# Side-chain choices in a minibinder for a major tail tube protein

Target, the major tail tube protein from Hyphomicrobiales: MARLPRLLKHFNLYIDGEDYAGRADALTPPALAFTMEDHRAGGMDGVARLEMGMEAMTMTFIISDATPALIALMGRASVPLVARGSVQAQGMARAEPVVINTRGFFSGIEFGEWRGANKSVQTLTAELEYFRYRQADVEYCEIDVINMIRKFGGVDQLADHRANIGL

Starting minibinder, 69 residues: SNEPEPAKFYLMMALLKDKDGNEEYAFIAWDTPAEEPSLTVKELEEVVAKELGYEVKIEGVMEFIITIQ

The two are predicted to dock like this:
Amino acid sequence: MARLPRLLKHFNLYIDGEDYAGRADALTPPALAFTMEDHRAGGMDGVARLEMGMEAMTMTFIISDATPALIALMGRASVPLVARGSVQAQGMARAEPVVINTRGFFSGIEFGEWRGANKSVQTLTAELEYFRYRQADVEYCEIDVINMIRKFGGVDQLADHRANIGL
Amino acid sequence: SNEPEPAKFYLMMALLKDKDGNEEYAFIAWDTPAEEPSLTVKELEEVVAKELGYEVKIEGVMEFIITIQ
Repeated sequence: MARLPRLLKHFNLYIDGEDYAGRADALTPPALAFTMEDHRAGGMDGVARLEMGMEAMTMTFIISDATPALIALMGRASVPLVARGSVQAQGMARAEPVVINTRGFFSGIEFGEWRGANKSVQTLTAELEYFRYRQADVEYCEIDVINMIRKFGGVDQLADHRANIGL
Repeated sequence: SNEPEPAKFYLMMALLKDKDGNEEYAFIAWDTPAEEPSLTVKELEEVVAKELGYEVKIEGVMEFIITIQ
């Protein structure tokens, strides 16, 4: 039986270990896709499709009232960003905490109005090397490109590969 | 066997429109039984709209299987 959808409209942001309390009005989770390439084994007629890694994870989020400190992060590598929020199903008495941990390169910021609002909003783009979603202290997924971790529901899809190369 | 029950998890970003025409973005998390077929974006919009009482346009979806326990 399906559970009711849980809604969260806002996240508080914490960036680079600092208590940067901005509200994210929207956060687009990265699409998960694998890079595939055709390979010819031994120079023969056969062609195989091999998974060559995960495609780049790009996350976009919309922030009101970005500070100069946030703008100064543009172009820096491996910046950690934590988004914290709360989800609650309609009609349920108890909310559950949500924590999204990311680390990546802040590759863009656009200034301007969004959806007709009078106040200035900023759209940030981050190229992620790390993404983790936890809800009620349960890890739903963890992806770490640098350390070759790809876990969904606690099952690491890359554990054998890491062991084989000594990691 | 006392196996944990697997679930299909959807993590969505959507534009919601209420009955007064106000629009806002929202993040939506939803667990369903893992054995149920994966829903299309259009089907997810219909289910979420019915359960939340909004017009819904989903702009991003992440889907994966999780074992909860």

The site on the target combines strands and loops. An N-terminal loop places the charged R3 and R6 among the nonpolar L4, P5, L7 and L8. The stretch from A26 to L32 offers backbone groups and mostly nonpolar side chains, while F131, Y133, Y140 and F152 supply aromatic surface alongside the polar Q135.

Every structure and effect described here comes from computational prediction, not from measurement. Each candidate carries one mutation and is compared with the parent sequence, the best design up to that point.

## Binder helix 1 and strands 1 and 2

The first candidate changes E to F at position 51, in helix 1. The starting design cannot be placed reliably on the target, so its contacts, including those of E51, are unknown. Predicted affinity is about the same, and the aromatic ring leaves the placement unresolved.

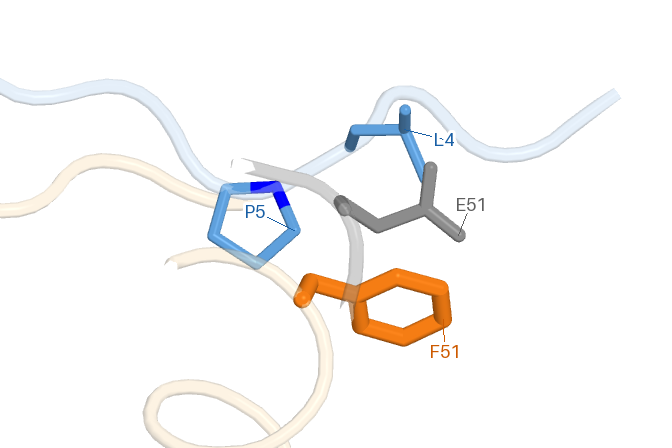
E to F at position 51, with the old side chain in gray, the new one in orange, and target L4 and P5 in blue. Here and below, any dashes link polar atoms that lie close in one sampled model; the text counts only contacts that most of the models share.

In strand 2, A to L at position 29 enlarges a small nonpolar side chain. The predicted effect is neutral, and the binding geometry remains uncertain.

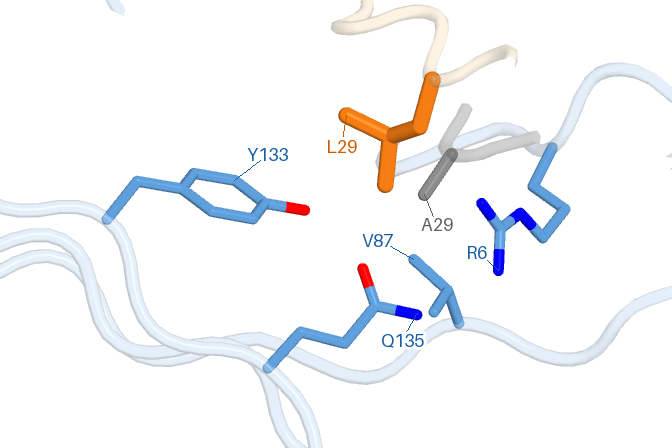
A to L at position 29, with target R6, V87, Y133 and Q135.

Back in the helix, E to W at position 51 replaces the acid with an indole ring. Predicted affinity hardly moves. Neither aromatic residue tried here gives a well-defined complex.

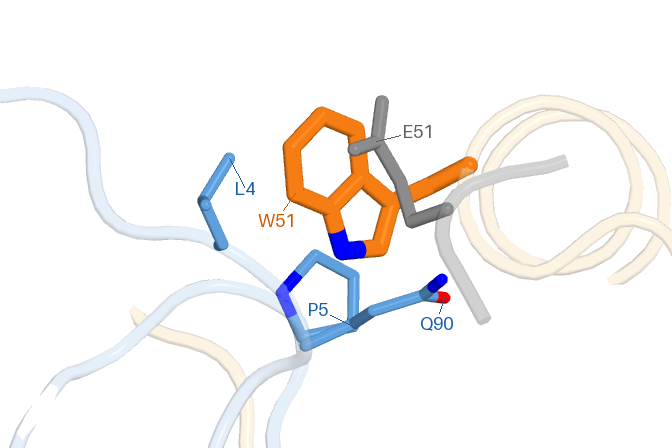
E to W at position 51, with target L4, P5 and Q90.

The mutation D to L at position 31 exchanges a charge in strand 2 for a nonpolar group of similar shape. It is predicted to destabilize the complex. The carboxylate may be useful, although neither model offers dependable contacts to show why.

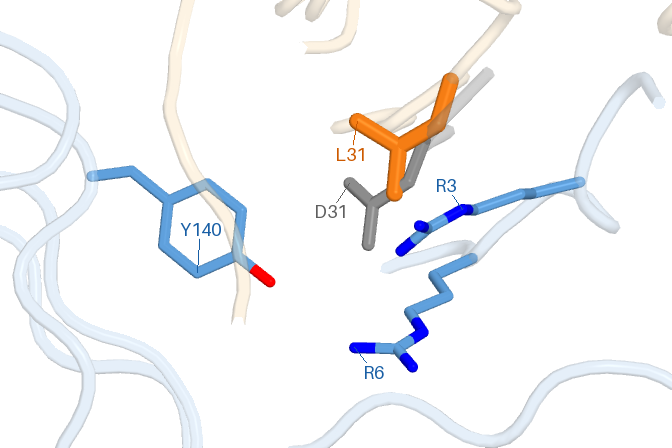
D to L at position 31, with target R3, R6 and Y140.

In strand 1, L to K at position 15 introduces a flexible, positively charged side chain. Predicted affinity is essentially unchanged, and the binder still has no settled position.

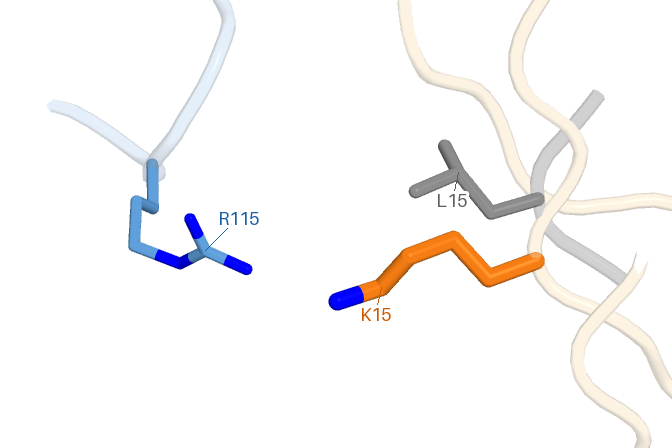
L to K at position 15, with target R115.

Another candidate changes A to R at position 29. The predicted effect is negative. Since leucine is tolerated, arginine's charge or greater length may be responsible, but no reliable structure is available to check this. The starting design remains the parent sequence.

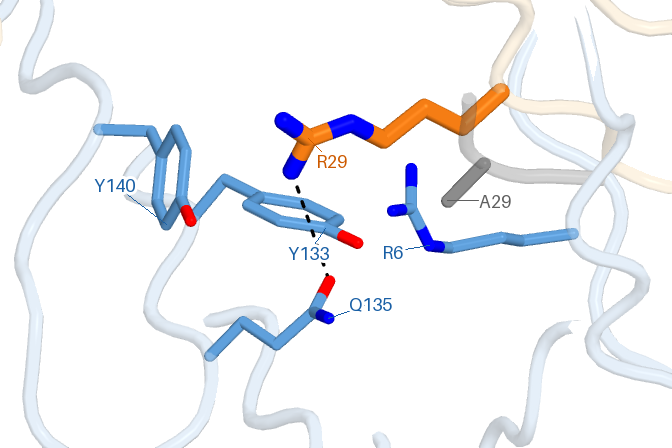
A to R at position 29, with target R6, Y133, Q135 and Y140.

## The target's aromatic surface and N-terminal loop

In binder strand 3, I to P at position 65 replaces a residue whose contacts are likewise unknown. Predicted affinity is higher, and this candidate becomes the parent sequence. The complex is now well defined, with P65 resting against target F152. Proline restricts the backbone and often pairs well with aromatic rings, and either property may contribute.

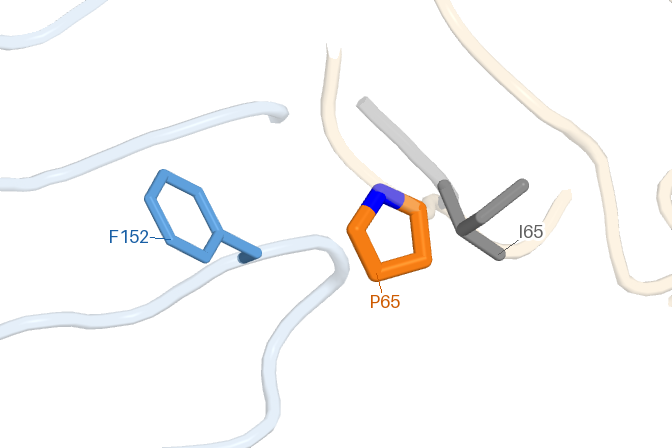
I to P at position 65, with target F152.

The next mutation is D to I at position 31. In the new parent sequence, D31 lies against target R3 and forms salt bridges with both R3 and R6. The predicted effect is strongly negative, and the binder's placement becomes uncertain again. Isoleucine cannot pair with the arginines' charges, which may also explain the earlier leucine result.

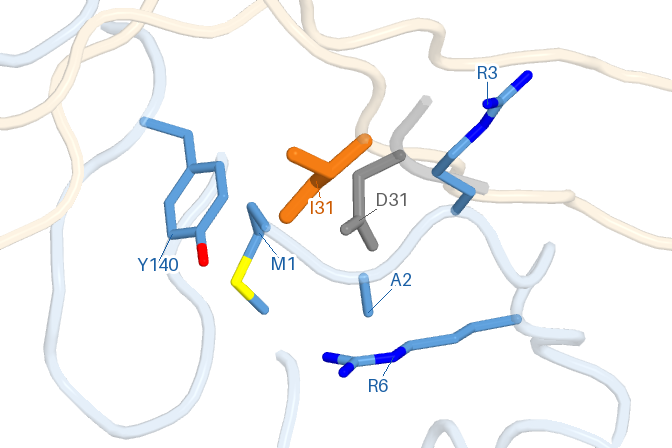
D to I at position 31, with target R3, R6 and Y140.

In strand 1, F to E at position 9 replaces a ring that contacts target Y133 and Y140. Predicted affinity is far lower, with no dependable arrangement of the two chains. Glutamate probably gives up the aromatic packing and brings a charge that is costly to bury.

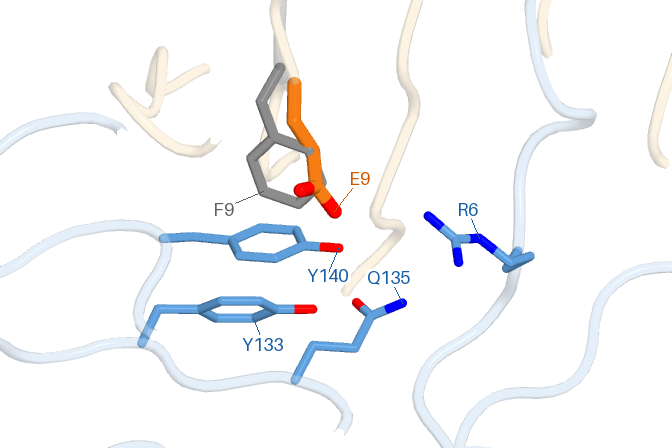
F to E at position 9, overlaid on the parent sequence's pose, with target R6, Y133, Q135 and Y140.

The mutation W to L at position 30 shrinks a strand 2 residue that touches target L4 and P5 and hydrogen bonds to the backbone of R3. The predicted effect is neutral, so the parent sequence keeps W30. Leucine retains only the P5 contact, while binder A29 gains one with target R6. That gain may offset the losses, or the indole's extra interactions may matter little.

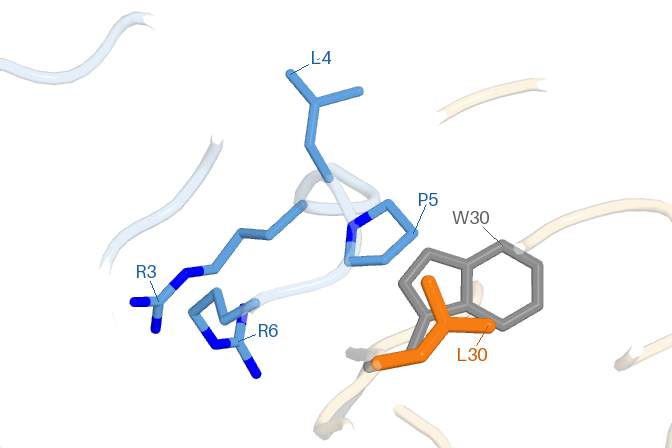
W to L at position 30, with target R3, L4, P5 and R6.

Changing F to Y at position 9 adds a hydroxyl to the ring that lies against target Y133 and Y140. This is predicted to stabilize the complex, and Y9 joins P65 in the parent sequence. Tyrosine keeps the Y140 contact, though not the one with Y133, and hydrogen bonds to target Q135. Taken with the glutamate result, this suggests that a polar group helps here when the ring is preserved.

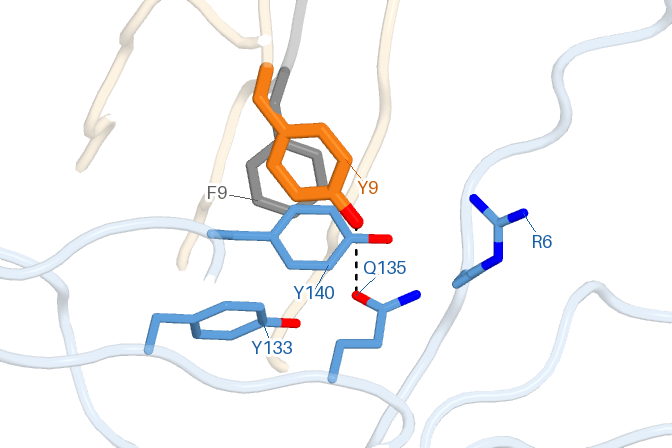
F to Y at position 9, with target R6, Y133, Q135 and Y140.

## Along binder strands 2 and 3

In strand 3, M to F at position 62 alters a side chain nestled among target P29, P30, L32 and F131. Predicted affinity is much lower, and the complex is no longer well defined. Both residues are hydrophobic, so shape is the likely cause: methionine can bend into a space that may not admit a rigid ring.

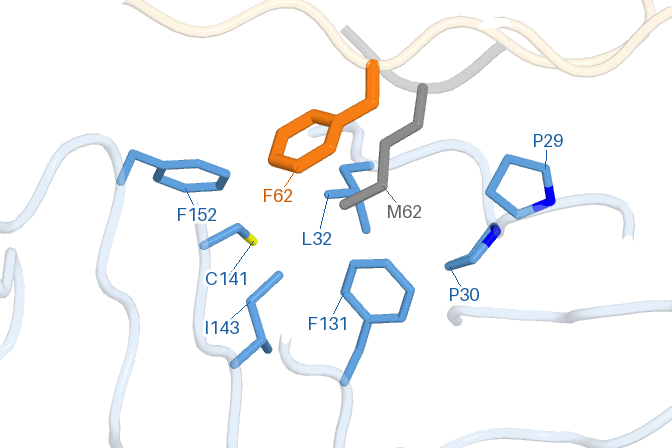
M to F at position 62, with target P29, P30, L32 and F131.

The mutation D to Y at position 31 puts a polar aromatic residue in place of the partner of target R3 and R6. It is predicted to destabilize the complex greatly, and no new contacts can be assigned. All three neutral replacements fare worse than aspartate, which points to its negative charge as the important feature.

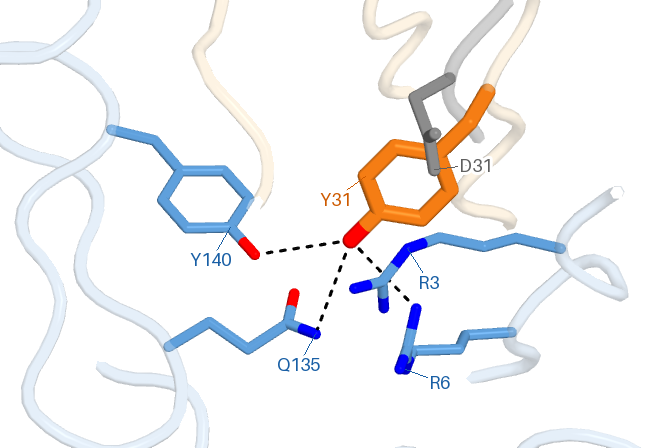
D to Y at position 31, with target R3, R6, Q135 and Y140.

Next comes F to M at position 64, where the ring meets target Y140, C141 and F152. The predicted effect is large and negative, and the binder loses its defined position. A slender methionine presumably cannot replace the broad surface that phenylalanine presents to these aromatic neighbors.

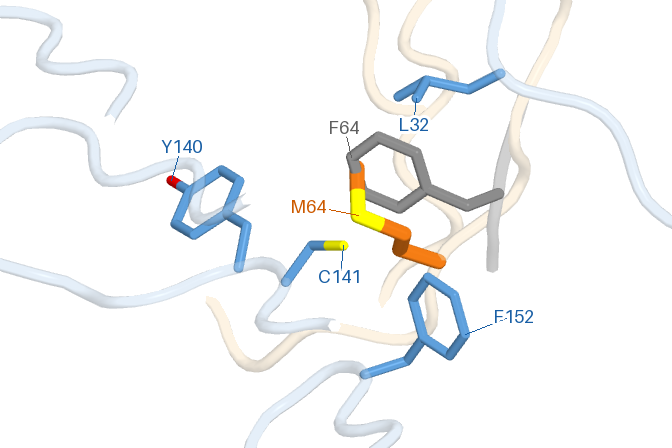
F to M at position 64, with target L32, Y140, C141 and F152.

The mutation P to E at position 65 replaces the proline resting on target F152. Predicted affinity is far lower. Glutamate only grazes F152, and the interface shifts elsewhere. Binder Y9 gains a hydrogen bond to target Y133, and binder L52 reaches target P5 and L7. However, binder A26 loses target L7, and binder F27 loses target F11 and Y133. Since proline also outranks isoleucine, its ring may help set the fit of the wider sheet.

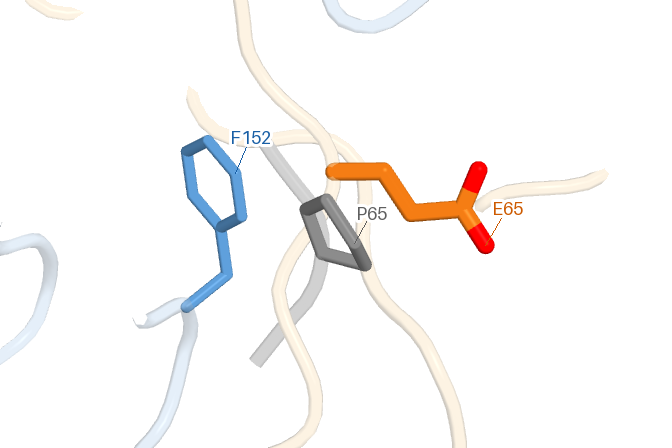
P to E at position 65, with target F152.

Changing E to D at position 63 shortens a side chain that just brushes target L32. The predicted effect is sharply negative, and the model yields no trustworthy placement. The contacts do not explain this, though aspartate's weaker preference for strands is one possibility.

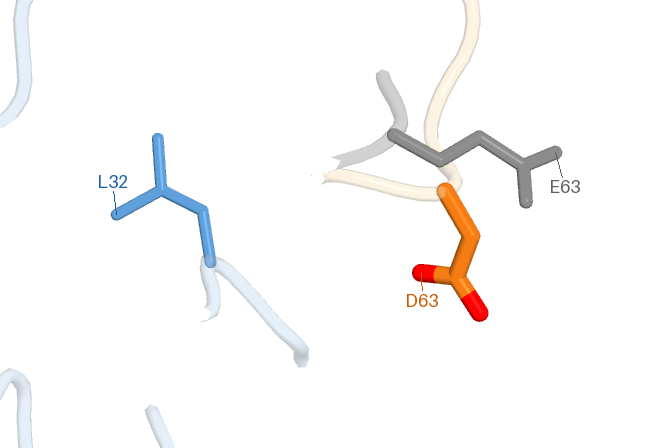
E to D at position 63, with target L32.

In strand 2, F to N at position 27 substitutes a small amide for a ring that contacts target L8, F11, P29, I100 and Y133. The backbone at this position also hydrogen bonds to that of target L8. Predicted affinity is far higher, and N27 enters the parent sequence.

Asparagine preserves the backbone pairing, touches target L8, A26 and L27, and adds a hydrogen bond to the backbone of target L27. Binder Y9 now both contacts and hydrogen bonds to target Y133. Binder Y25 shifts from target A26 to V121, while binder E24 loses its contact and salt bridge with target K9. The amide plausibly satisfies a backbone group that phenylalanine cannot, and its smaller size may let Y9 settle against target Y133.

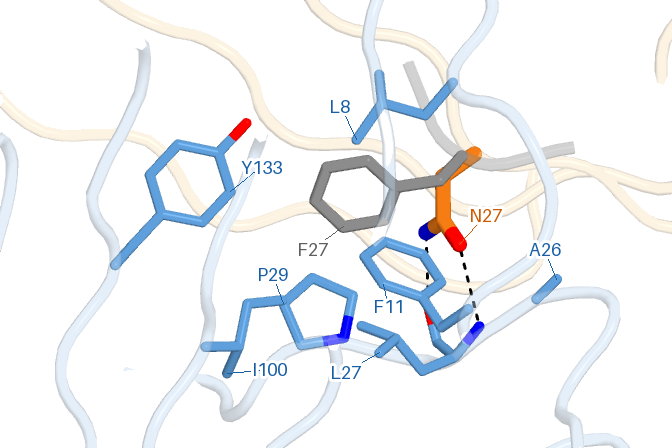
F to N at position 27, with target L8, F11, A26, L27, P29, I100 and Y133.

## The interface as a whole

The best design of the series combines I to P at position 65, F to Y at position 9 and F to N at position 27. Its interface is modelled with confidence, and its predicted affinity is far higher than that of the starting design.

Final sequence: SNEPEPAKYYLMMALLKDKDGNEEYANIAWDTPAEEPSLTVKELEEVVAKELGYEVKIEGVMEFPITIQ

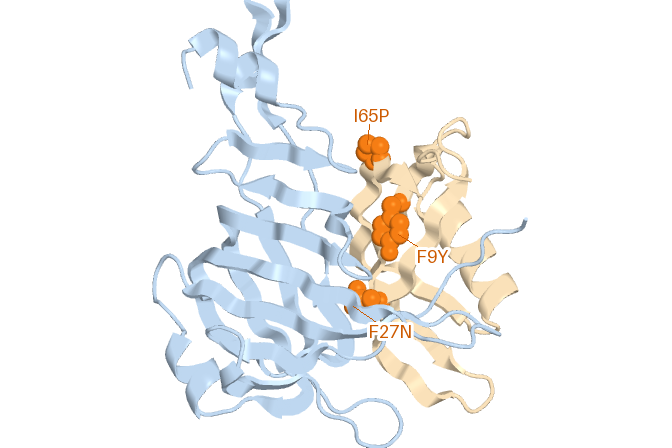
The final complex, with the target in pale blue, the binder in pale orange, and side chains that differ from the start as orange spheres.

Along the target's N-terminal loop, the predictions favor backbone pairing, from binder N27 to target L8 and from binder A29 to target R6. They favor a small amide at position 27 to reach the backbone of target L27, and aspartate at position 31 to pair with target R3 and R6. Position 30 accepts either tryptophan or leucine.

Across the aromatic surface, the predictions favor tyrosine at binder position 9, flexible methionine at 62, phenylalanine at 64 and proline at 65. They argue against a neutral residue at 31, glutamate at 9 or 65, and arginine at 29. In strand 3, even seemingly conservative choices are best avoided: phenylalanine at 62, aspartate at 63 and methionine at 64 each carry a large predicted cost.